# Substitutions in a minibinder against a Listeria MarR family transcriptional regulator

The target is a MarR family transcriptional regulator from Listeria.

Target sequence: MTLNDKIIFYLIENPKATNSDIANFCEIQENHAKVTISKLKSRGHIEISGQGASRTITVLKEPTVKLDKKERYNRQLDFLEEIMFSDVDPKYRLEASSQHIRLLNKL

Starting minibinder sequence: SMRLARQALATLEAARAGEITASAALKRMERIQSKIRADPGVSGKEGMTAALLLREFDKLFFKLQDEEDRRERGENQ

Backbone model:
């Protein structure tokens, strides 16, 4: 996932984020975040309204997300396995095992 | 406590209602799942509930993806 995409997805949920907030989330320098925001604005991916504490960033153009069904099913299987092999109540371990089998049959 | 499972449900419902985009909902669901996996205090009930909500969310996302794919194929005919 590119830095630009990471920033856009963060801003969708944090439209009032400061440049410092963005830099901390992306683990980059604040000036790098500032430059990237300026590029996203100039390219029409975001719109900035307000100033200072009232600044709001609106995402105009989202990156397209395309999911691979097999990858998602494998992630669901991994999550169920964590439950199956944990020390939780046997009822939930058995339910997770049942769902795991049903999901494997869909592959 | 069912806090994380309720957050997952709210995310799914927001995506169904069009209050957030599918991509934003996906990222939110991934963060919630990461929190559940990282928290040893999460009950089996909450973990299993979240697993079922993940499956329902993936069904929604694949449905939307399939609809987009069909529109693209129809436009290219």
């Amino acid at each position: 996932m590119t830095l630009n995409d990471k920033i856009i997805f963060y801003l969708i949920e944090n439209p009032k984020a400061t440049n410092s907030d963005i830099a901390n989330f992306c683990e980059i320098q604040e000036n790098h975040a500032k430059v990237t925001i300026s590029k996203l604005k100039s390219r029409g991916h975001i719109e900035i309204s307000g100033q200072g504490a009232s600044r709001t960033i609106t995402v105009l153009k989202e990156p397209t997300v395309k999911l691979d069904k097999k990858e998602r099913y494998n992630r669901q299987l991994d999550f169920l396995e964590e439950i199956m092999f944990s020390d939780v109540d046997p009822k939930y371990r058995l339910e997770a095992s049942s769902q795991h089998i049903r999901l494997l049959n869909k592959l | 406590s069912m806090r994380l499972a309720r957050q997952a449900l709210a995310t799914l419902e927001a995506a169904r209602a069009g209050e957030i985009t599918a991509s934003a909902a996906l990222k939110r669901m991934e963060r919630i799942q990461s929190k559940i996996r990282a928290d040893p205090g999460v009950s089996g009930k909450e973990g299993m509930t979240a697993a079922l909500l993940l499956r329902e969310f993936d069904k929604l996302f694949f449905k939307l993806q399939d609809e987009e794919d069909r529109r693209e194929r129809g436009e290219n005919q």

All structures and effects on binding described here are computational predictions, not measurements.

## Trial 1: F62M

Binder F62, in helix 3, rests against target L67, D68, K69 and R72. The F62M variant is predicted to bind worse than the starting design, which remains the baseline. The variant cannot be placed reliably on the target, so its contacts are unknown. A flexible methionine may be a poor replacement for the broad aromatic ring.

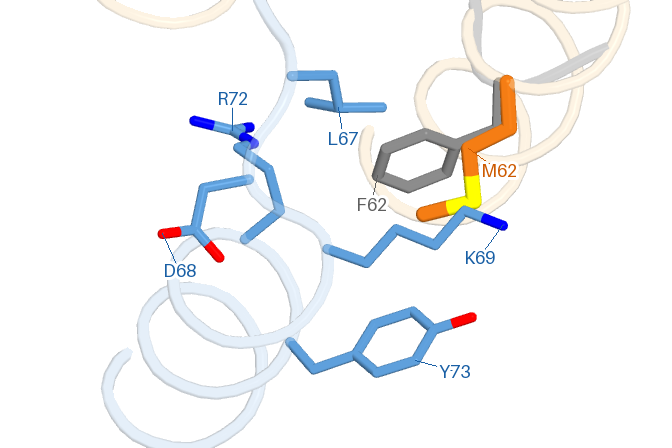
F62M, with the old side chain gray, the new one orange, and target L67, D68, K69, R72 and Y73 blue. In every panel, a dashed line is a polar contact in that particular model; the text goes by what most predictions agree on, which may be fewer bonds.

## Trial 2: A24L

Binder A24, in helix 2, makes no consistent contact with the target. When A24L is evaluated for binding, the computed call is strongly favorable. Leucine reaches target I12 and E13, suggesting that a longer side chain bridges a gap that alanine leaves open. A24L enters the baseline.

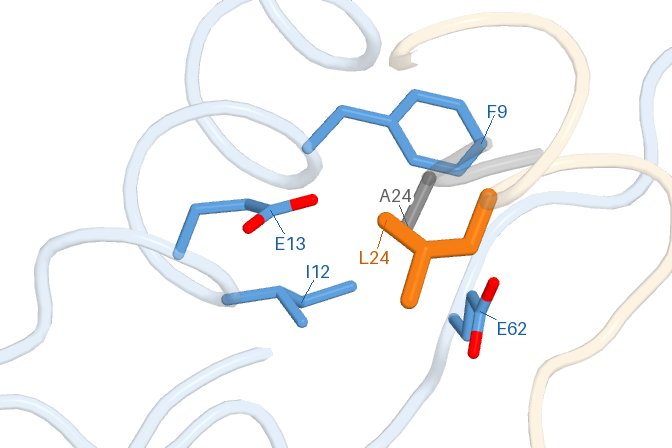
A24L beside target F9, I12, E13 and E62.

## Trial 3: R37K

Binder R37, in helix 2, lies against target F79 and forms a salt bridge with target E82. The R37K variant's predicted affinity stays about level with the baseline. Lysine touches both residues without the salt bridge, which therefore appears dispensable. R37 is retained.

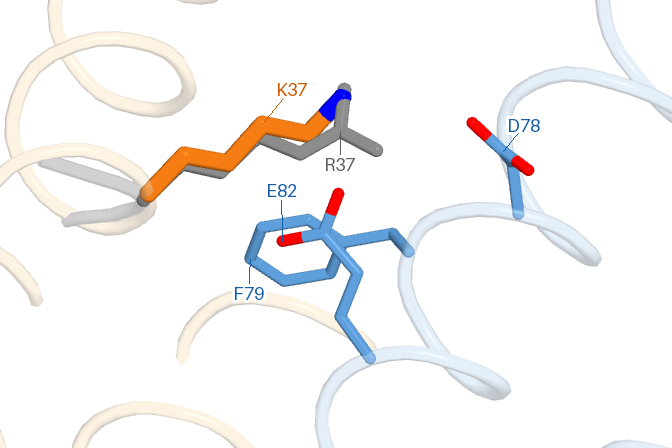
R37K beside target D78, F79 and E82.

## Trial 4: A50E

Binder A50, in helix 3, sits against target F79. The A50E substitution sharply decreases the binder's predicted affinity and is set aside. No dependable model of the complex emerges, but a larger, charged side chain plausibly fits badly where a methyl group meets an aromatic ring.

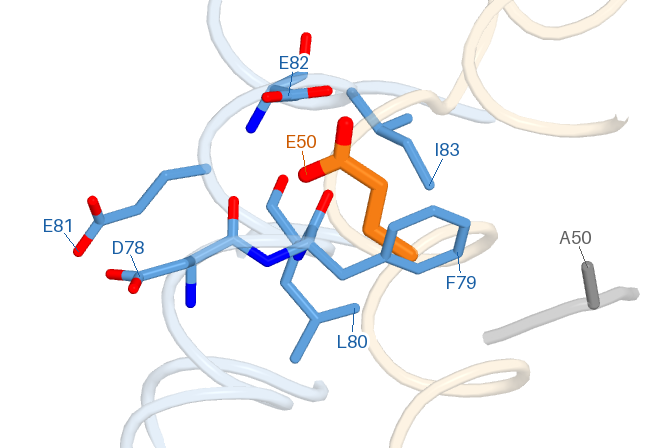
A50E laid onto the earlier design's pose, with target D78 through I83.

## Trial 5: L24N

Binder L24 contacts target I12 and E13. The L24N variant is predicted to bind far worse than the baseline. Asparagine only grazes target F9, I12, E13 and E62, and binder A50 loses contact with target F79. The compact amide probably offers too little reach to settle against this patch. L24 stays.

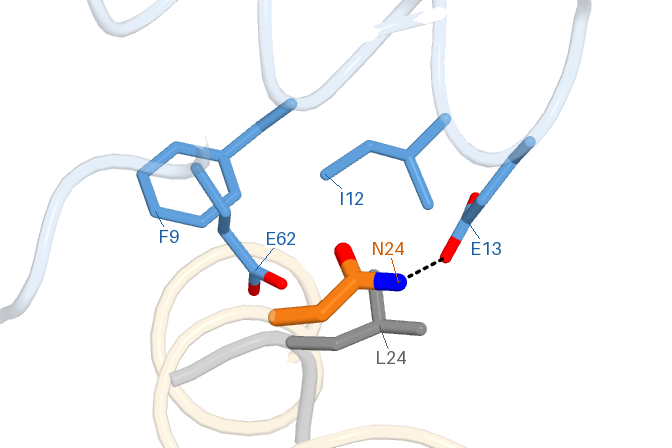
L24N near target F9, I12, E13 and E62.

## Trial 6: K27F

Binder K27, in helix 2, lies along target M1 and F9. For K27F, the computed effect on binding is favorable. Phenylalanine keeps those contacts and adds target Y10 and F25, while binder R31 also comes to rest on F25. The ring likely suits this aromatic cluster better than a flexible, charged chain does. The baseline becomes A24L/K27F.

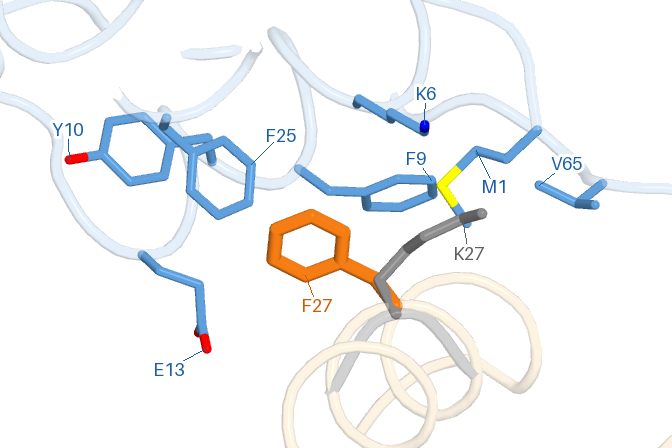
K27F among target M1, F9, Y10 and F25.

## Trial 7: L24W

In the new baseline, binder L24 touches target F9, I12 and E13. The L24W variant's affinity is expected to remain about level. Tryptophan covers the same residues, so its extra bulk seems to be accommodated without benefit. Binder R31 gains a salt bridge to target E13 and binder F61 gains contact with target V65, but the substitution is not carried forward.

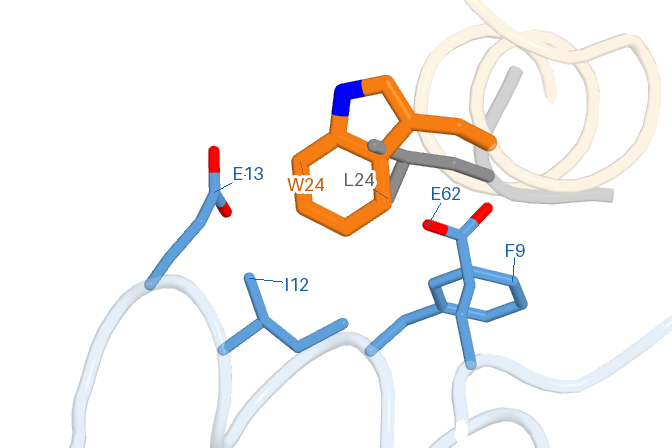
L24W with target F9, I12, E13 and E62.

## Trial 8: R28M

Binder R28, in helix 2, forms a salt bridge with target E13. The R28M substitution leaves predicted affinity essentially unaltered. Methionine finds no lasting partner, and binder L24 also loses contact with E13, which suggests that these interactions contribute little here. The baseline keeps R28.

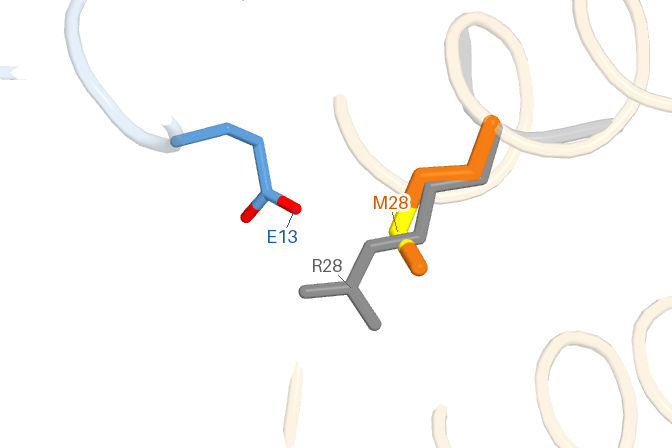
R28M beside target E13.

## Trial 9: R31Q

Binder R31, in helix 2, leans on target F25. The R31Q variant is predicted to bind about as well as the baseline. Glutamine preserves the contact, which apparently does not need a positive charge. R31 remains.

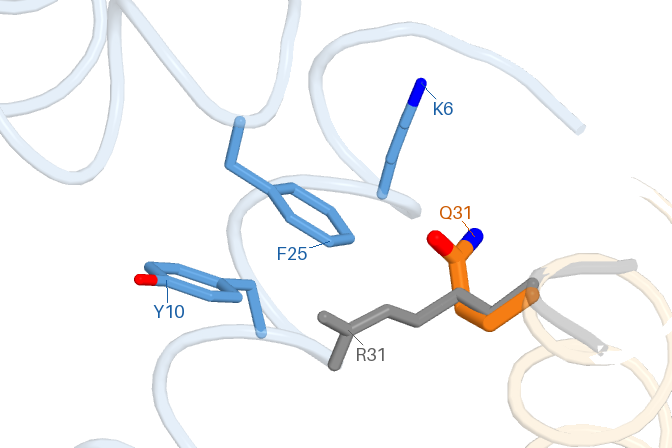
R31Q near target K6, Y10 and F25.

## Trial 10: L54R

Binder L54, in helix 3, touches target Q76. On evaluation, the computed effect of L54R on binding is neutral. Arginine brings its charge close to the like charge of target R75. Binder M48 loses contact with target L80, while target Q76 loses its packing with binder R55 and its hydrogen bond with binder D58. These apparently adverse changes do not explain the neutral result. L54 is kept.

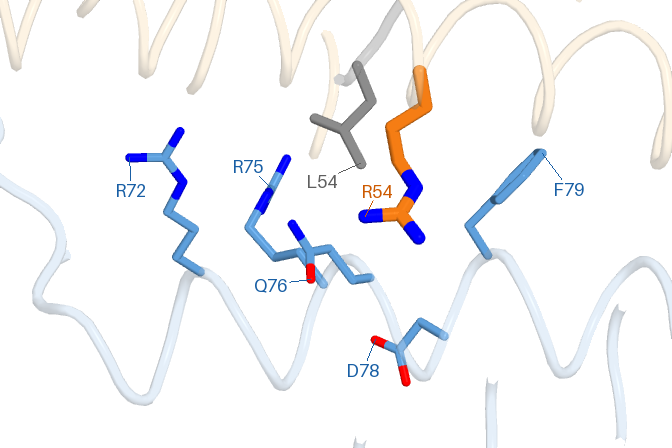
L54R beside target R72, R75, Q76, D78 and F79.

## Trial 11: F61I

Binder F61, in helix 3, meets L67 in a target loop. The F61I variant's predicted affinity falls below the baseline, so F61 stays. Isoleucine still touches L67, which binder Q65 now also packs against, and binder F62 exchanges target D68 for Y73. The contacts give no clear cause, though a smaller, β-branched side chain may cover the loop less fully or suit the helix less well.

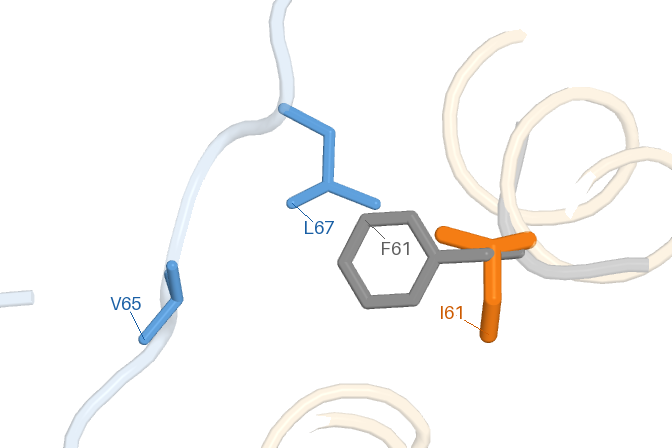
F61I with target V65 and L67.

## Trial 12: L24E

This trial places glutamate where binder L24 meets target F9, I12 and E13. The L24E substitution makes no appreciable difference to predicted affinity. Glutamate retains packing against F9 but approaches the like charges of target E13 and E62. Binder F27 gains contact with target K6 and binder R31 forms a salt bridge with E13, perhaps offsetting the repulsion. The baseline is unchanged.

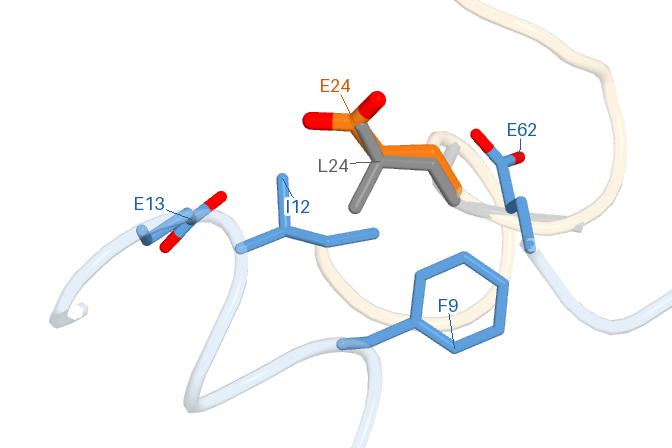
L24E beside target F9, I12, E13 and E62.

## Trial 13: F27L

Binder F27 nestles among target M1, F9, Y10 and F25. The F27L variant is predicted to bind worse than the baseline. Leucine trades target Y10 for K6. Elsewhere, binder T21 and L26 lose packing against target E62 and V65, respectively, although binder F61 gains V65. Neither leucine nor lysine reaches Y10, suggesting that the ring's size and shape matter. F27 is retained.

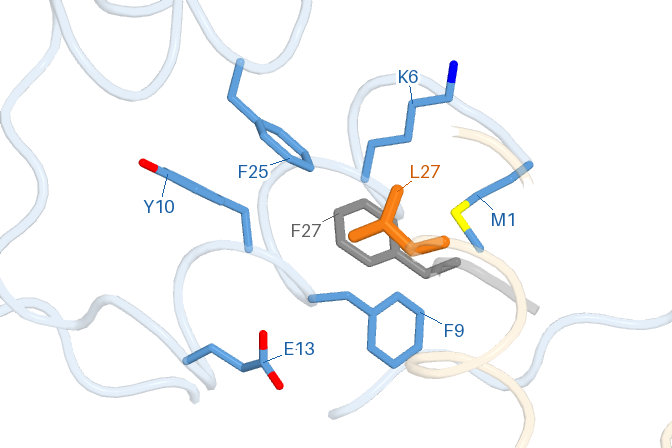
F27L among target M1, K6, F9, Y10 and F25.

## Trial 14: L24R

Here arginine replaces binder L24 against target F9, I12 and E13. The computed call for L24R is neutral, and leucine stays. Arginine touches target F9, I12 and E62. Across this position, sufficient reach to pack seems more important than charge, although alanine and asparagine are assessed only without binder F27, which may make the site more forgiving.

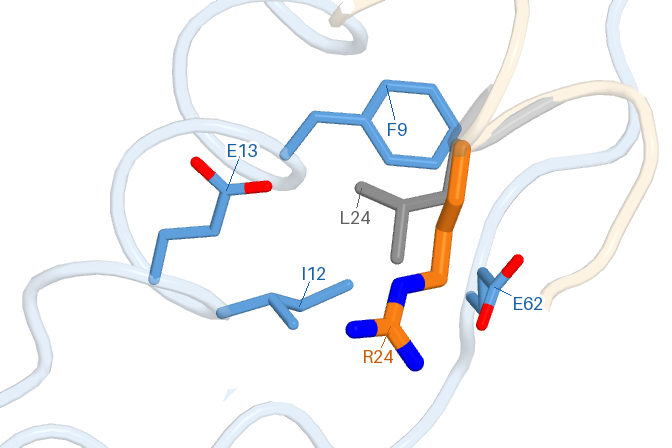
L24R near target F9, I12, E13 and E62.

## Trial 15: R28F

Phenylalanine replaces binder R28, the salt bridge partner of target E13. The R28F variant's modelled affinity stays close to the baseline. The ring rests on E13, while binder L24, M48 and R55 lose packing against target E13, L80 and Q76, respectively. As with methionine, the charge at this position appears unnecessary. R28 remains in place.

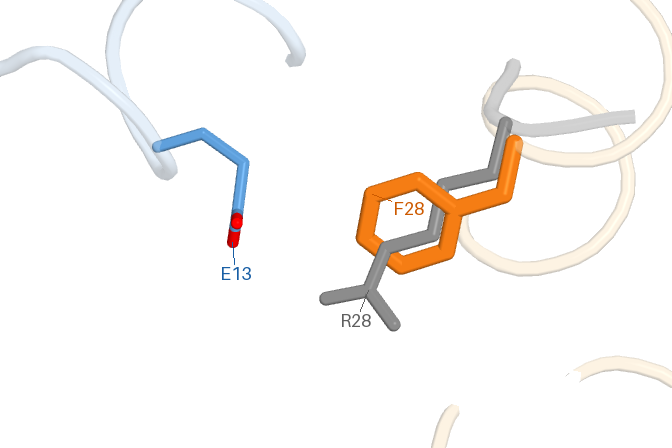
R28F with target E13.

## Trial 16: R55L

Binder R55, in helix 3, lies against target Q76 and hydrogen bonds to target Q99. The R55L substitution increases the binder's predicted affinity. Leucine gives up the hydrogen bond but packs against target Q76, Q99 and L103. Binder Q33 gains a hydrogen bond to Q76 and binder F62 reaches target Y73, while binder M48 loses target L80. Compact nonpolar packing probably outweighs the lost polar interaction. R55L joins the baseline.

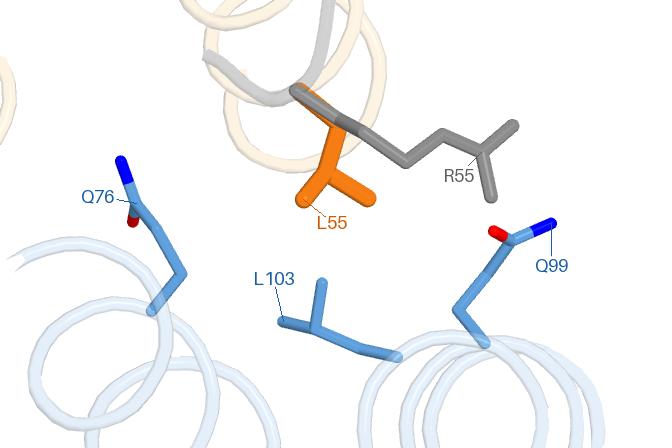
R55L beside target Q76, Q99 and L103.

## The A24L/K27F/R55L design

The best design overall carries A24L/K27F/R55L. It is predicted to bind far better than the starting design, and its interface is modelled with confidence.

Final sequence: SMRLARQALATLEAARAGEITASLALFRMERIQSKIRADPGVSGKEGMTAALLLLEFDKLFFKLQDEEDRRERGENQ

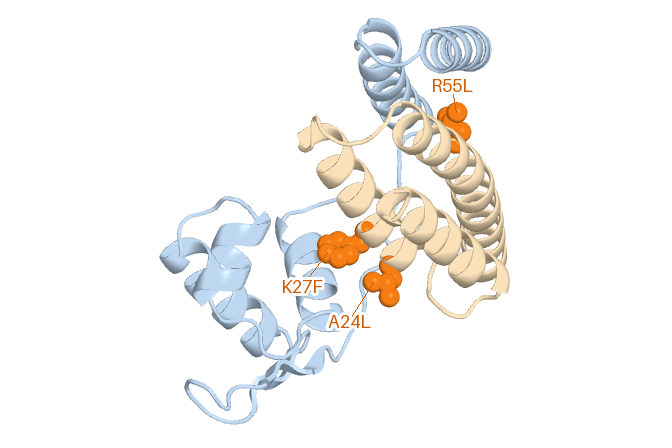
The whole final complex, with the target pale blue, the binder pale orange and the A24L/K27F/R55L side chains as orange spheres.

On binder helix 2, the predictions favor phenylalanine at position 27, set against target M1, F9, Y10 and F25. Position 24 needs enough length to reach the patch around target F9, I12 and E13. Leucine serves, and in the presence of F27, so do tryptophan, glutamate and arginine. On helix 3, the predictions favor leucine at position 55 near target L103, phenylalanines at 61 and 62 against the target loop around L67, and a small alanine at 50.

Binder positions 28, 31, 37 and 54 tolerate the substitutions tried without predicted gain. The final model also packs binder I36 and A51 against target F79, places binder M48 among target I83, Y92 and A96, and pairs binder E30 and D58 with target R72, but no trial tests these positions.

The predictions argue against alanine or asparagine at binder position 24, glutamate at 50, and the nonaromatic residues tried at 27, 61 and 62. Overall, they favor side chains whose size and shape fit the target's nonpolar patches, and they give little weight to the salt bridges tested.